Designing an antibody Fv against an AlpA family protein

The target was an AlpA family phage regulatory protein from Alphaproteobacteria. Its site comprised a pair of strands and the turn between them, together with an N-terminal loop and the start of the following helix.

Target sequence: MKDVIRFVSKKGLKEFVPYSPQHIDRLEKAGRFPKRVKLGPGRVAWVLSEIEDWIQGIVAKRDAKTAS

Starting antibody Fv: VH: EVQLVQSGAEVKKPGSSVKVSCKASGGTFSDYYTSWVRQAPGQGLEWMGAISPAEDDTNYAQKFQGRVTITADESTSTAYMELSSLRSEDTAVYYCARTPLGDFGFQYWGQGTLVTVSS VL: NFMLTQPHSVSESPGKTVTISCTRSSGTGISIEVQWYQQRPGSAPTTVIYENDKRPSGVPDRFSGSIDSSSNSASLTISGLKTEDEADYYCQSFDVLRAEDIFGGGTKLTVL

This is the structural model for those sequences.
């Protein structure tokens, strides 16, 4: 069996982005970070592919600036 | 350090209900959610449900839906699990567990409460 | 249905290394993290591994966890095995679709 969708916990986000949990909260409220998914009482997570896409969006902005 | 102390063992008749308490000391109550897990004699661990400090924020395993009610009282730092319509198969040790908000798993465990259902 | 399968029992001599497997059943494959618990007879479980491979404070570094996405499994490895390690071990993860925590069936570790 292979994973179709992977989730990342709030603590696990530090493996992907250099932000504190509080900073992620602010970015998300501002619509500048992928939205969390509530998985149960007291539990939230993010879809890994959405985090990866968000990172690629930053890279794409840099690359668009350097493309003629 | 969080410590969890549960209410004492109970002997119940089939068809009755039981309410187990789980009092937390240490830590801030609103920084954690509480889960309930049971273990029948000689068997493995079975998740029953959880509650967070947020209003009306509970979830129950489908197996227990309609029979289990999990509540909490922040003023006493105590969580409760009530299981109704008891059967002999509900004989088990019932554990509460507490986990920091946002985390998965069960970080702190109570000592367990034996509930015996027999006629 | 999301299930976690563990061997019923494993045994090994003191000083050796044992590995306990935890295999996720077929299905959606949606999972988040694997935890491992140690339970001695008559006692509540205690966490030995969380977030796949992290140890709580006070757990010896001879306990390690790993995951293998290609085989859809997690492993608990105990090196330098001691007689005090004799216990039941459970893996646990979260079934996102059911919104339920799921435990493996448990593995009895015997230290001979």
């Amino acid at each position: 069996m292979k994973d179709v969708i992977r989730f990342v916990s709030k603590k696990g986000l530090k493996e992907f982005v250099p932000y504190s949990p509080q900073h992620i909260d602010r970015l998300e409220k501002a619509g500048r970070f992928p939205k969390r998914v509530k998985l149960g009482p007291g539990r939230v997570a993010w879809v890994l592919s959405e985090i990866e896409d968000w990172i690629q969006g930053i890279v794409a902005k840099r690359d668009a600036k350097t493309a003629s | 350090e969080v410590q969890l102390v549960q209410s004492g063992a109970e002997v119940k008749k089939p068809g009755s209900s039981v309410k187990v308490s789980c009092k937390a000391s240490g830590g801030t109550f609103s920084d954690y959610y509480t889960s309930w897990v049971r273990q029948a004699p000689g068997q493995g661990l079975e998740w029953m449900g959880a509650i967070s400090p947020a209003e009306d924020d509970t979830n129950y395993a489908q197996k227990f839906q309609g029979r289990v009610t999990i509540t909490a009282d922040e003023s006493t730092s105590t969580a409760y699990m009530e299981l109704s319509s008891l059967r002999s198969e509900d004989t088990a040790v019932y554990y509460c567990a507490r986990t920091p908000l946002g985390d998965f798993g069960f970080q702190y465990w109570g000592q367990g409460t034996l509930v015996t259902v027999s006629s | 249905n999301f299930m976690l399968t563990q061997p019923h029992s494993v045994s090994e001599s003191p000083g050796k290394t044992v590995t306990i497997s935890c295999t996720r059943s077929s299905g959606t494959g949606i999972s988040i993290e694997v935890q491992w618990y140690q339970q001695r007879p008559g006692s509540a479980p205690t966490t030995v591994i969380y977030e796949n491979d992290k140890r709580p404070s006070g757990v010896p570094d001879r306990f390690s966890g790993s995951i293998d996405s290609s085989s859809n499994s997690a492993s608990l490895t105990i090196s330098g095995l001691k007689t005090e390690d004799e216990a039941d071990y459970y893996c646990q993860s979260f079934d996102v679709l059911r919104a339920e925590d799921i435990f493996g069936g448990g593995t009895k570790l015997t230290v001979l």

All structures and effects on binding described here came from computation, with nothing measured experimentally. Antibody residues are labelled heavy or light and numbered sequentially along each chain, not by an antibody scheme.

Round 1 made the swap heavy L101Y in CDR-H3, where the leucine only grazed target G42. The swap was predicted to be beneficial, and this design became the parent sequence, the best so far and the basis for further swaps. The tyrosine hydrogen-bonded to target R36 and lay against G42 and V44, while heavy E55 gained a salt bridge to target K38 and a hydrogen bond to the G42 backbone. The larger, polar-tipped ring probably fitted this surface better and helped seat the neighbouring loop.

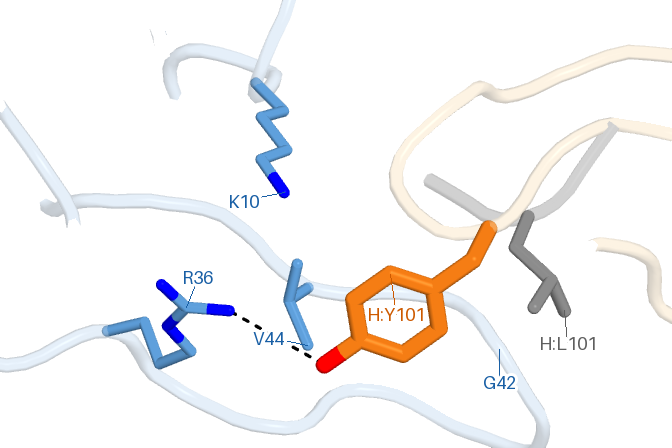
Heavy L101Y beside target K10, R36, G42 and V44, with the old side chain gray, the new one orange and the target residues blue. Only one of the repeated predictions is pictured each time, with dashes for its possible hydrogen bonds; a bond that most other predictions lack is treated as absent in the text.

Round 2 paired heavy D57E in CDR-H2 with light I32P in CDR-L1. The aspartate had formed a salt bridge with target K38 and touched P41, and the isoleucine had rested on target F7. The pair ranked lower than the parent sequence and was dropped. Glutamate kept the aspartate's contacts, but proline scarcely reached F7, and light G29 and S31 lost their backbone hydrogen bonds to target I5. Proline may have distorted CDR-L1, although neither swap was tested alone.

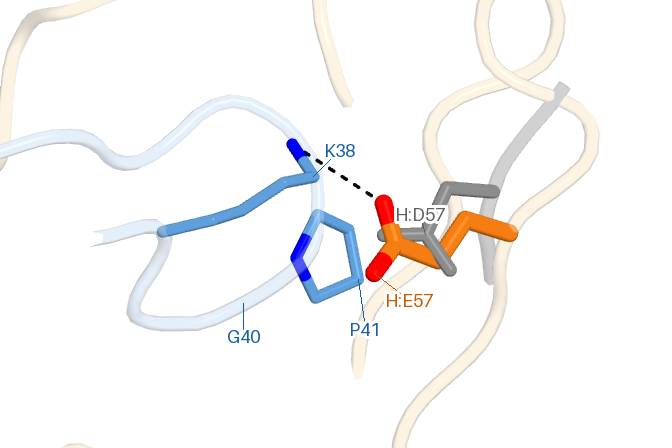
Heavy D57E beside target K38, G40 and P41.

Round 3 combined heavy Y101K with light D101I in CDR-L3. The tyrosine had contacted target R36, G42 and V44, and the aspartate had formed a salt bridge with target R43. The combination was predicted to be strongly deleterious and was discarded. The complex could not be modelled reliably, so there were no new contacts to interpret. Adding a positive charge and removing a negative one plausibly suited this basic surface poorly.

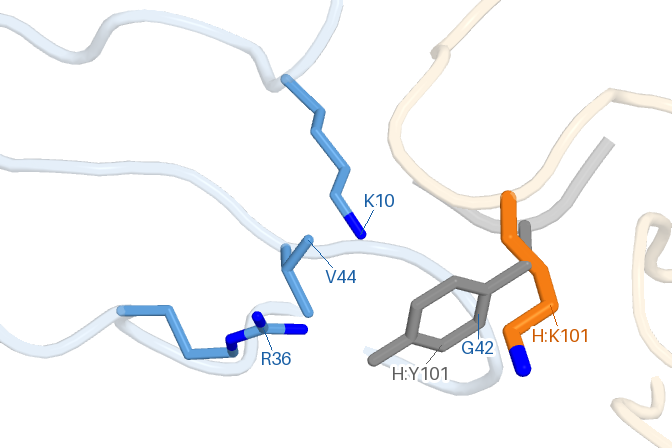
Heavy Y101K shown with target K10, R36, G42 and V44.

Round 4 tried heavy S52Q in CDR-H2, where serine sat against target P41. The swap was predicted to be neutral, and the parent sequence stood. Glutamine reached both target P41 and G42, while light S31 lost a hydrogen bond to target R6. There seemed to be room for a longer side chain, but no net reward for it.

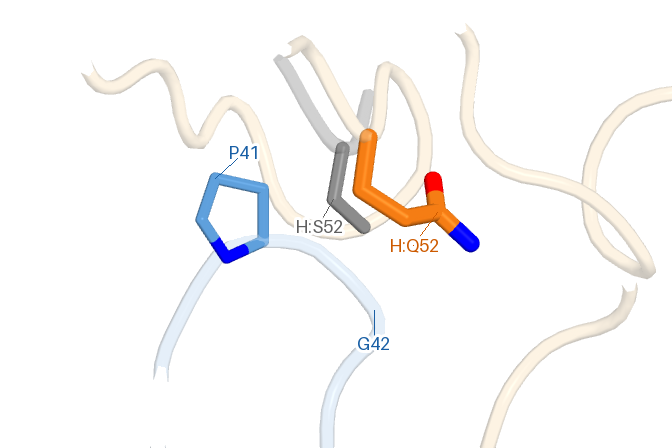
Heavy S52Q next to target P41 and G42.

Round 5 brought together heavy S52P and heavy Y101F, replacing the serine on target P41 and the tyrosine that met target R36, G42 and V44. These swaps were predicted to weaken binding and were not kept. Proline still touched P41, but phenylalanine retained only G42, and heavy E55 lost its bonds to target K38 and G42. Either the missing hydroxyl or a stiffer CDR-H2 could have been responsible.

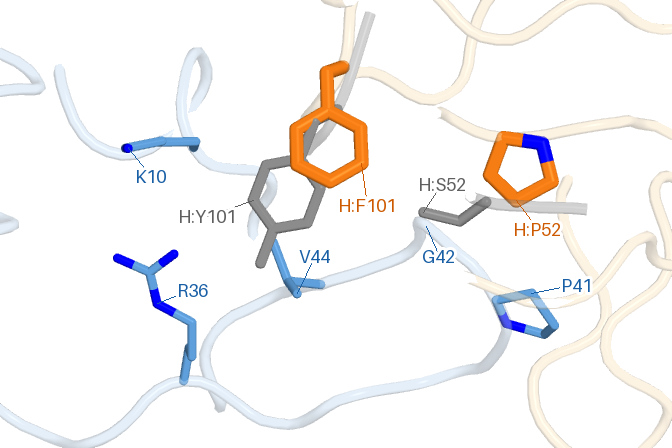
Heavy Y101F and heavy S52P with target K10, R36, P41, G42 and V44.

Round 6 tested heavy F104I in CDR-H3. The phenylalanine had nestled among target S9, L39, R43, V44 and A45. The swap was predicted to be harmful, so phenylalanine stayed. Isoleucine touched only R43, and light CDR-L1 lost hydrogen bonds to target I5 and R6. The smaller, branched side chain apparently could not cover the patch spanned by the flat ring.

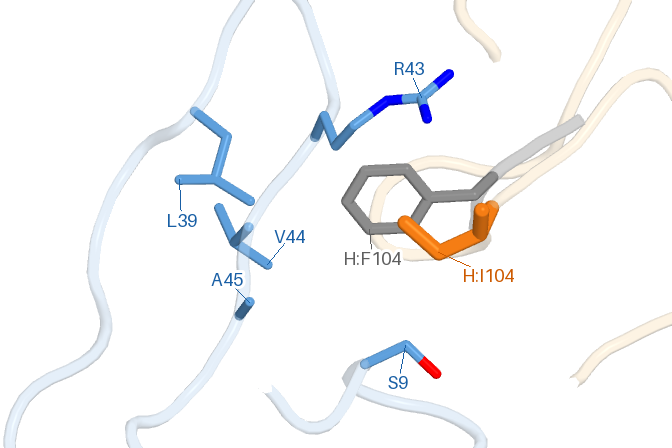
Heavy F104I among target S9, L39, R43, V44 and A45.

Round 7 made the swap light F94L in CDR-L3, where the ring lay against target L39 and R43. The design ranked about level with the parent sequence and was not adopted. Leucine kept both partners, although heavy D103 lost its salt bridge to target K11. Hydrophobic bulk seemed sufficient here, even without a ring.

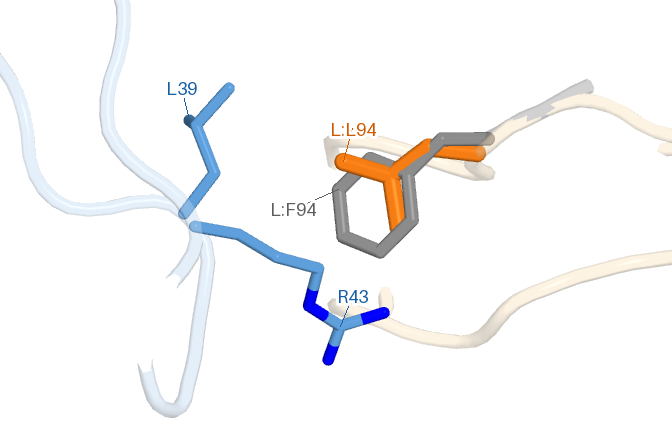
Light F94L beside target L39 and R43.

Round 8 joined heavy E55Q in CDR-H2 to heavy Y101D. The glutamate had bonded to target K38 and the G42 backbone, and the tyrosine to target R36, with its ring on G42 and V44. The result ranked lower and was set aside. Glutamine preserved the backbone hydrogen bond but not the salt bridge, aspartate barely reached G42, and light CDR-L1 lost hydrogen bonds to target I5 and R6. Both the missing charge pair and the missing ring may have contributed.

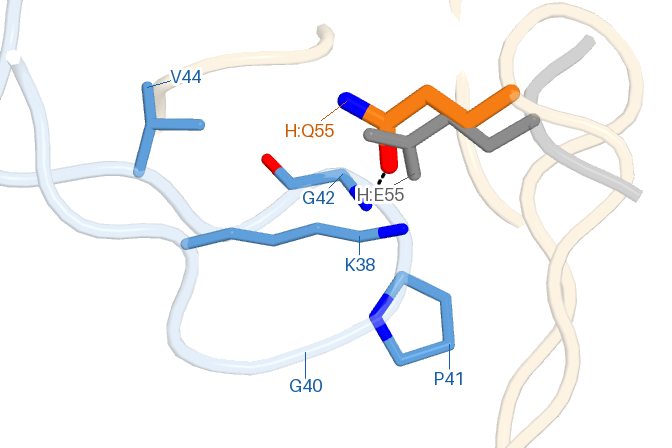
Heavy E55Q with target K38, G40, P41, G42 and V44.

Round 9 tried light K54A in CDR-L2, where lysine formed a salt bridge with target E15. The swap was predicted to be harmless but offered no gain, so lysine stayed. Alanine only brushed target K11. Heavy Y101 also lost its contacts with target R36 and V44, and heavy G102 its backbone bond to target K10. The contacts did not explain why these losses cost so little, a warning against treating any one of them as essential.

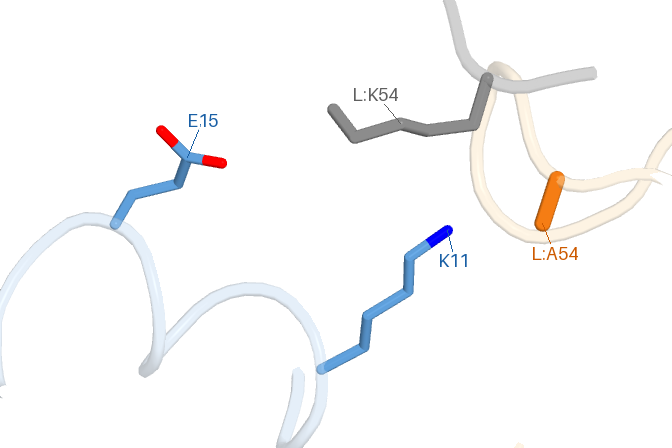
Light K54A near target K11 and E15.

Round 10 paired heavy Y33T in CDR-H1 with light E33D in CDR-L1. The tyrosine had covered target P41, G42 and R43, and the glutamate had hydrogen-bonded to target S9. Together the swaps were predicted to strengthen binding, and both entered the parent sequence. Threonine touched P41 and hydrogen-bonded to its backbone, whereas aspartate hardly reached S9. The heavy D103 backbone gained a hydrogen bond to target R43, and light R24 a salt bridge to target D3. A small polar side chain may have let the target's turn settle more snugly, but the credit belonged to the pair.

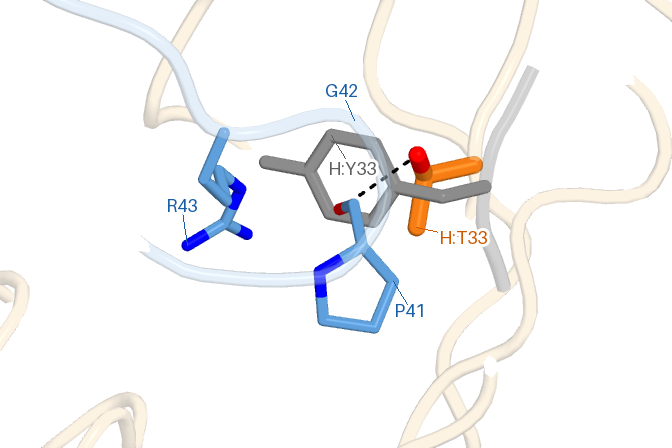
Heavy Y33T beside target P41, G42 and R43.

Round 11 tested light S31L in CDR-L1, where serine now made only glancing contact with target D3. The variant ranked lower, leaving the parent sequence unchanged. Leucine lay against target V4 and R6 and made backbone hydrogen bonds with I5 and F7, while light R24 lost its salt bridge to target D3. The contacts gave no clear explanation, since this residue looked better engaged than before.

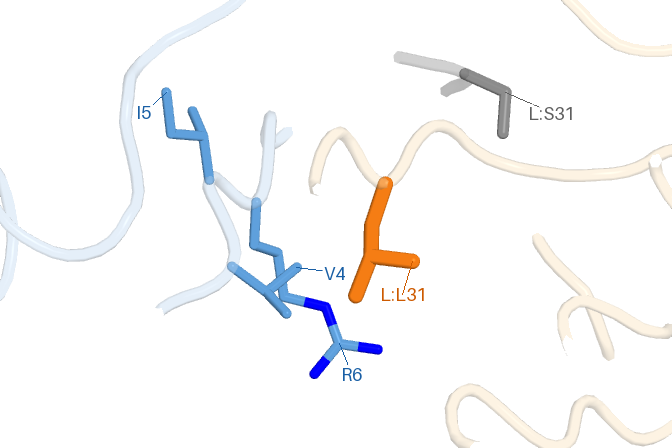
Light S31L with target V4, I5 and R6, the old binder superimposed on the new pose.

Round 12 made the swap heavy D57K, reversing the charge of a residue that paired with target K38 and touched P41. This was predicted to be deleterious and was rejected. Lysine kept the P41 contact, but the salt bridges to K38 from both this position and heavy E55 disappeared, as did the heavy D103 backbone bond to target R43. Repulsion between the two lysines was the likely cause.

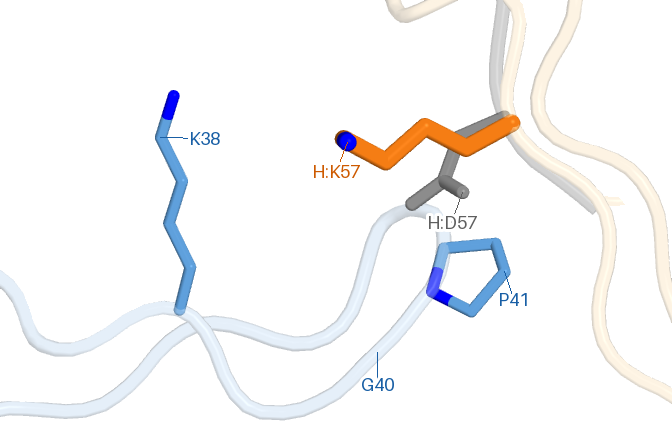
Heavy D57K next to target K38, G40 and P41.

Round 13 combined heavy D103E in CDR-H3 with light G29I in CDR-L1. The aspartate had touched target K11, formed a salt bridge with it and bonded through its backbone to target R43. The glycine had only skimmed target D3. The pair was predicted to be helpful and was carried into the parent sequence. Glutamate kept only the packing against K11, and isoleucine found no stable partner. However, light Y50 and E51 now also leaned on target K11, and light T28 on target V4, while light R24 and I30 lost their respective contacts with target D3 and F7. Closer packing around K11 may have outweighed the losses, though neither swap was isolated.

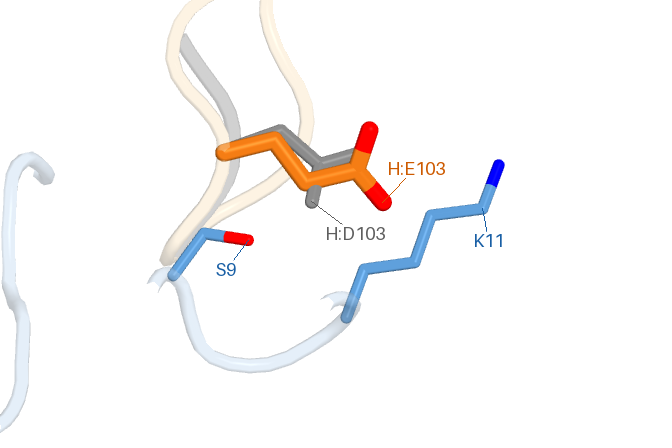
Heavy D103E beside target S9 and K11.

Round 14 tried heavy E55D with light A99L in CDR-L3. The glutamate had bonded to target K38 and the G42 backbone, and the alanine had lightly touched target L39 and G40. The swaps were predicted to weaken binding, and neither was retained. Aspartate kept both bonds and leucine settled on L39, but heavy Y101 lost its hydrogen bond to target R36. That loss had been tolerated in round 9, so the contacts left the cause uncertain.

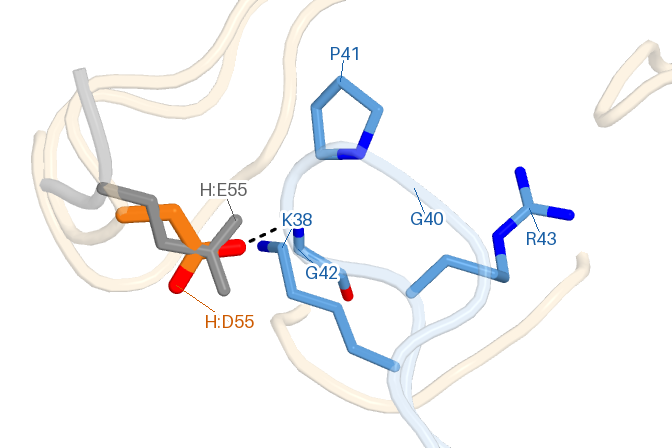
Heavy E55D with target K38, G40, P41, G42 and R43.

Round 15 paired heavy D57L with light T28S in CDR-L1. The aspartate had engaged target K38 and P41, and the threonine had rested on target V4. The combination was predicted to be neutral, and the parent sequence stood. Leucine kept the P41 contact without the salt bridge, and serine still touched V4. Set beside round 12, this suggested that avoiding a positive charge at heavy 57 mattered more than keeping a negative one.

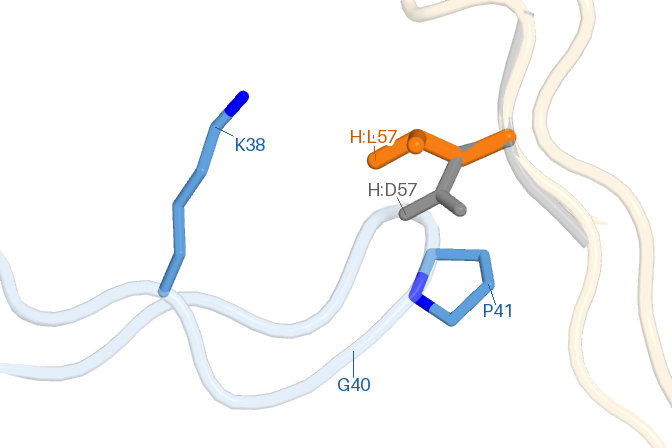
Heavy D57L near target K38, G40 and P41.

The best design overall came from round 13 and carried heavy Y33T, L101Y and D103E with light G29I and E33D. It ranked far higher than the starting design, and its interface was predicted with moderate confidence.

Final antibody Fv: VH: EVQLVQSGAEVKKPGSSVKVSCKASGGTFSDYTTSWVRQAPGQGLEWMGAISPAEDDTNYAQKFQGRVTITADESTSTAYMELSSLRSEDTAVYYCARTPYGEFGFQYWGQGTLVTVSS VL: NFMLTQPHSVSESPGKTVTISCTRSSGTIISIDVQWYQQRPGSAPTTVIYENDKRPSGVPDRFSGSIDSSSNSASLTISGLKTEDEADYYCQSFDVLRAEDIFGGGTKLTVL

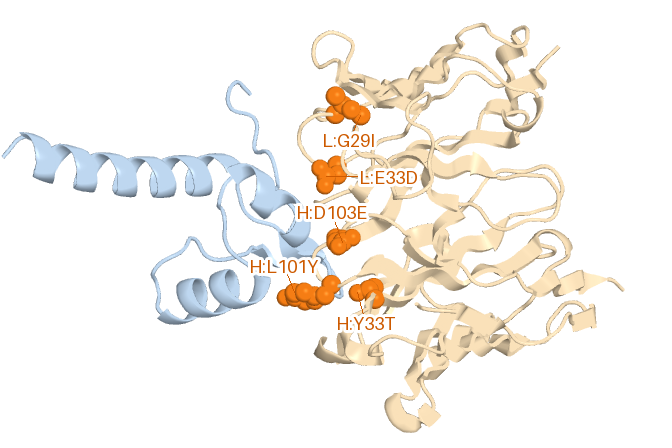
The whole final complex, with the target pale blue, the binder pale orange and the side chains that differ from the start as orange spheres.

Overall, the predictions favored a binder that wrapped the target's strands and turn from K38 to A45, with CDR-L1 lying along the N-terminal loop. Heavy CDR-H3 was central, with tyrosine preferred at 101, facing target R36, G42 and V44, and phenylalanine at 104, spanning target S9, L39, R43 and A45. Threonine at heavy 33 against target P41 and glutamate at heavy 103 against target K11 were favored too, each alongside a light-chain swap. The best design kept acids at heavy 55 and light 101, opposite target K38 and R43, although these were only ever replaced in paired swaps. Light 94 accepted leucine as well as phenylalanine, heavy 52 accepted glutamine, and light 54 did not need its charge. The predictions argued against lysine at heavy 57, isoleucine at heavy 104 and leucine at light 31, and, on the weaker evidence of paired swaps, against proline at heavy 52 or light 32 and against giving up heavy Y101.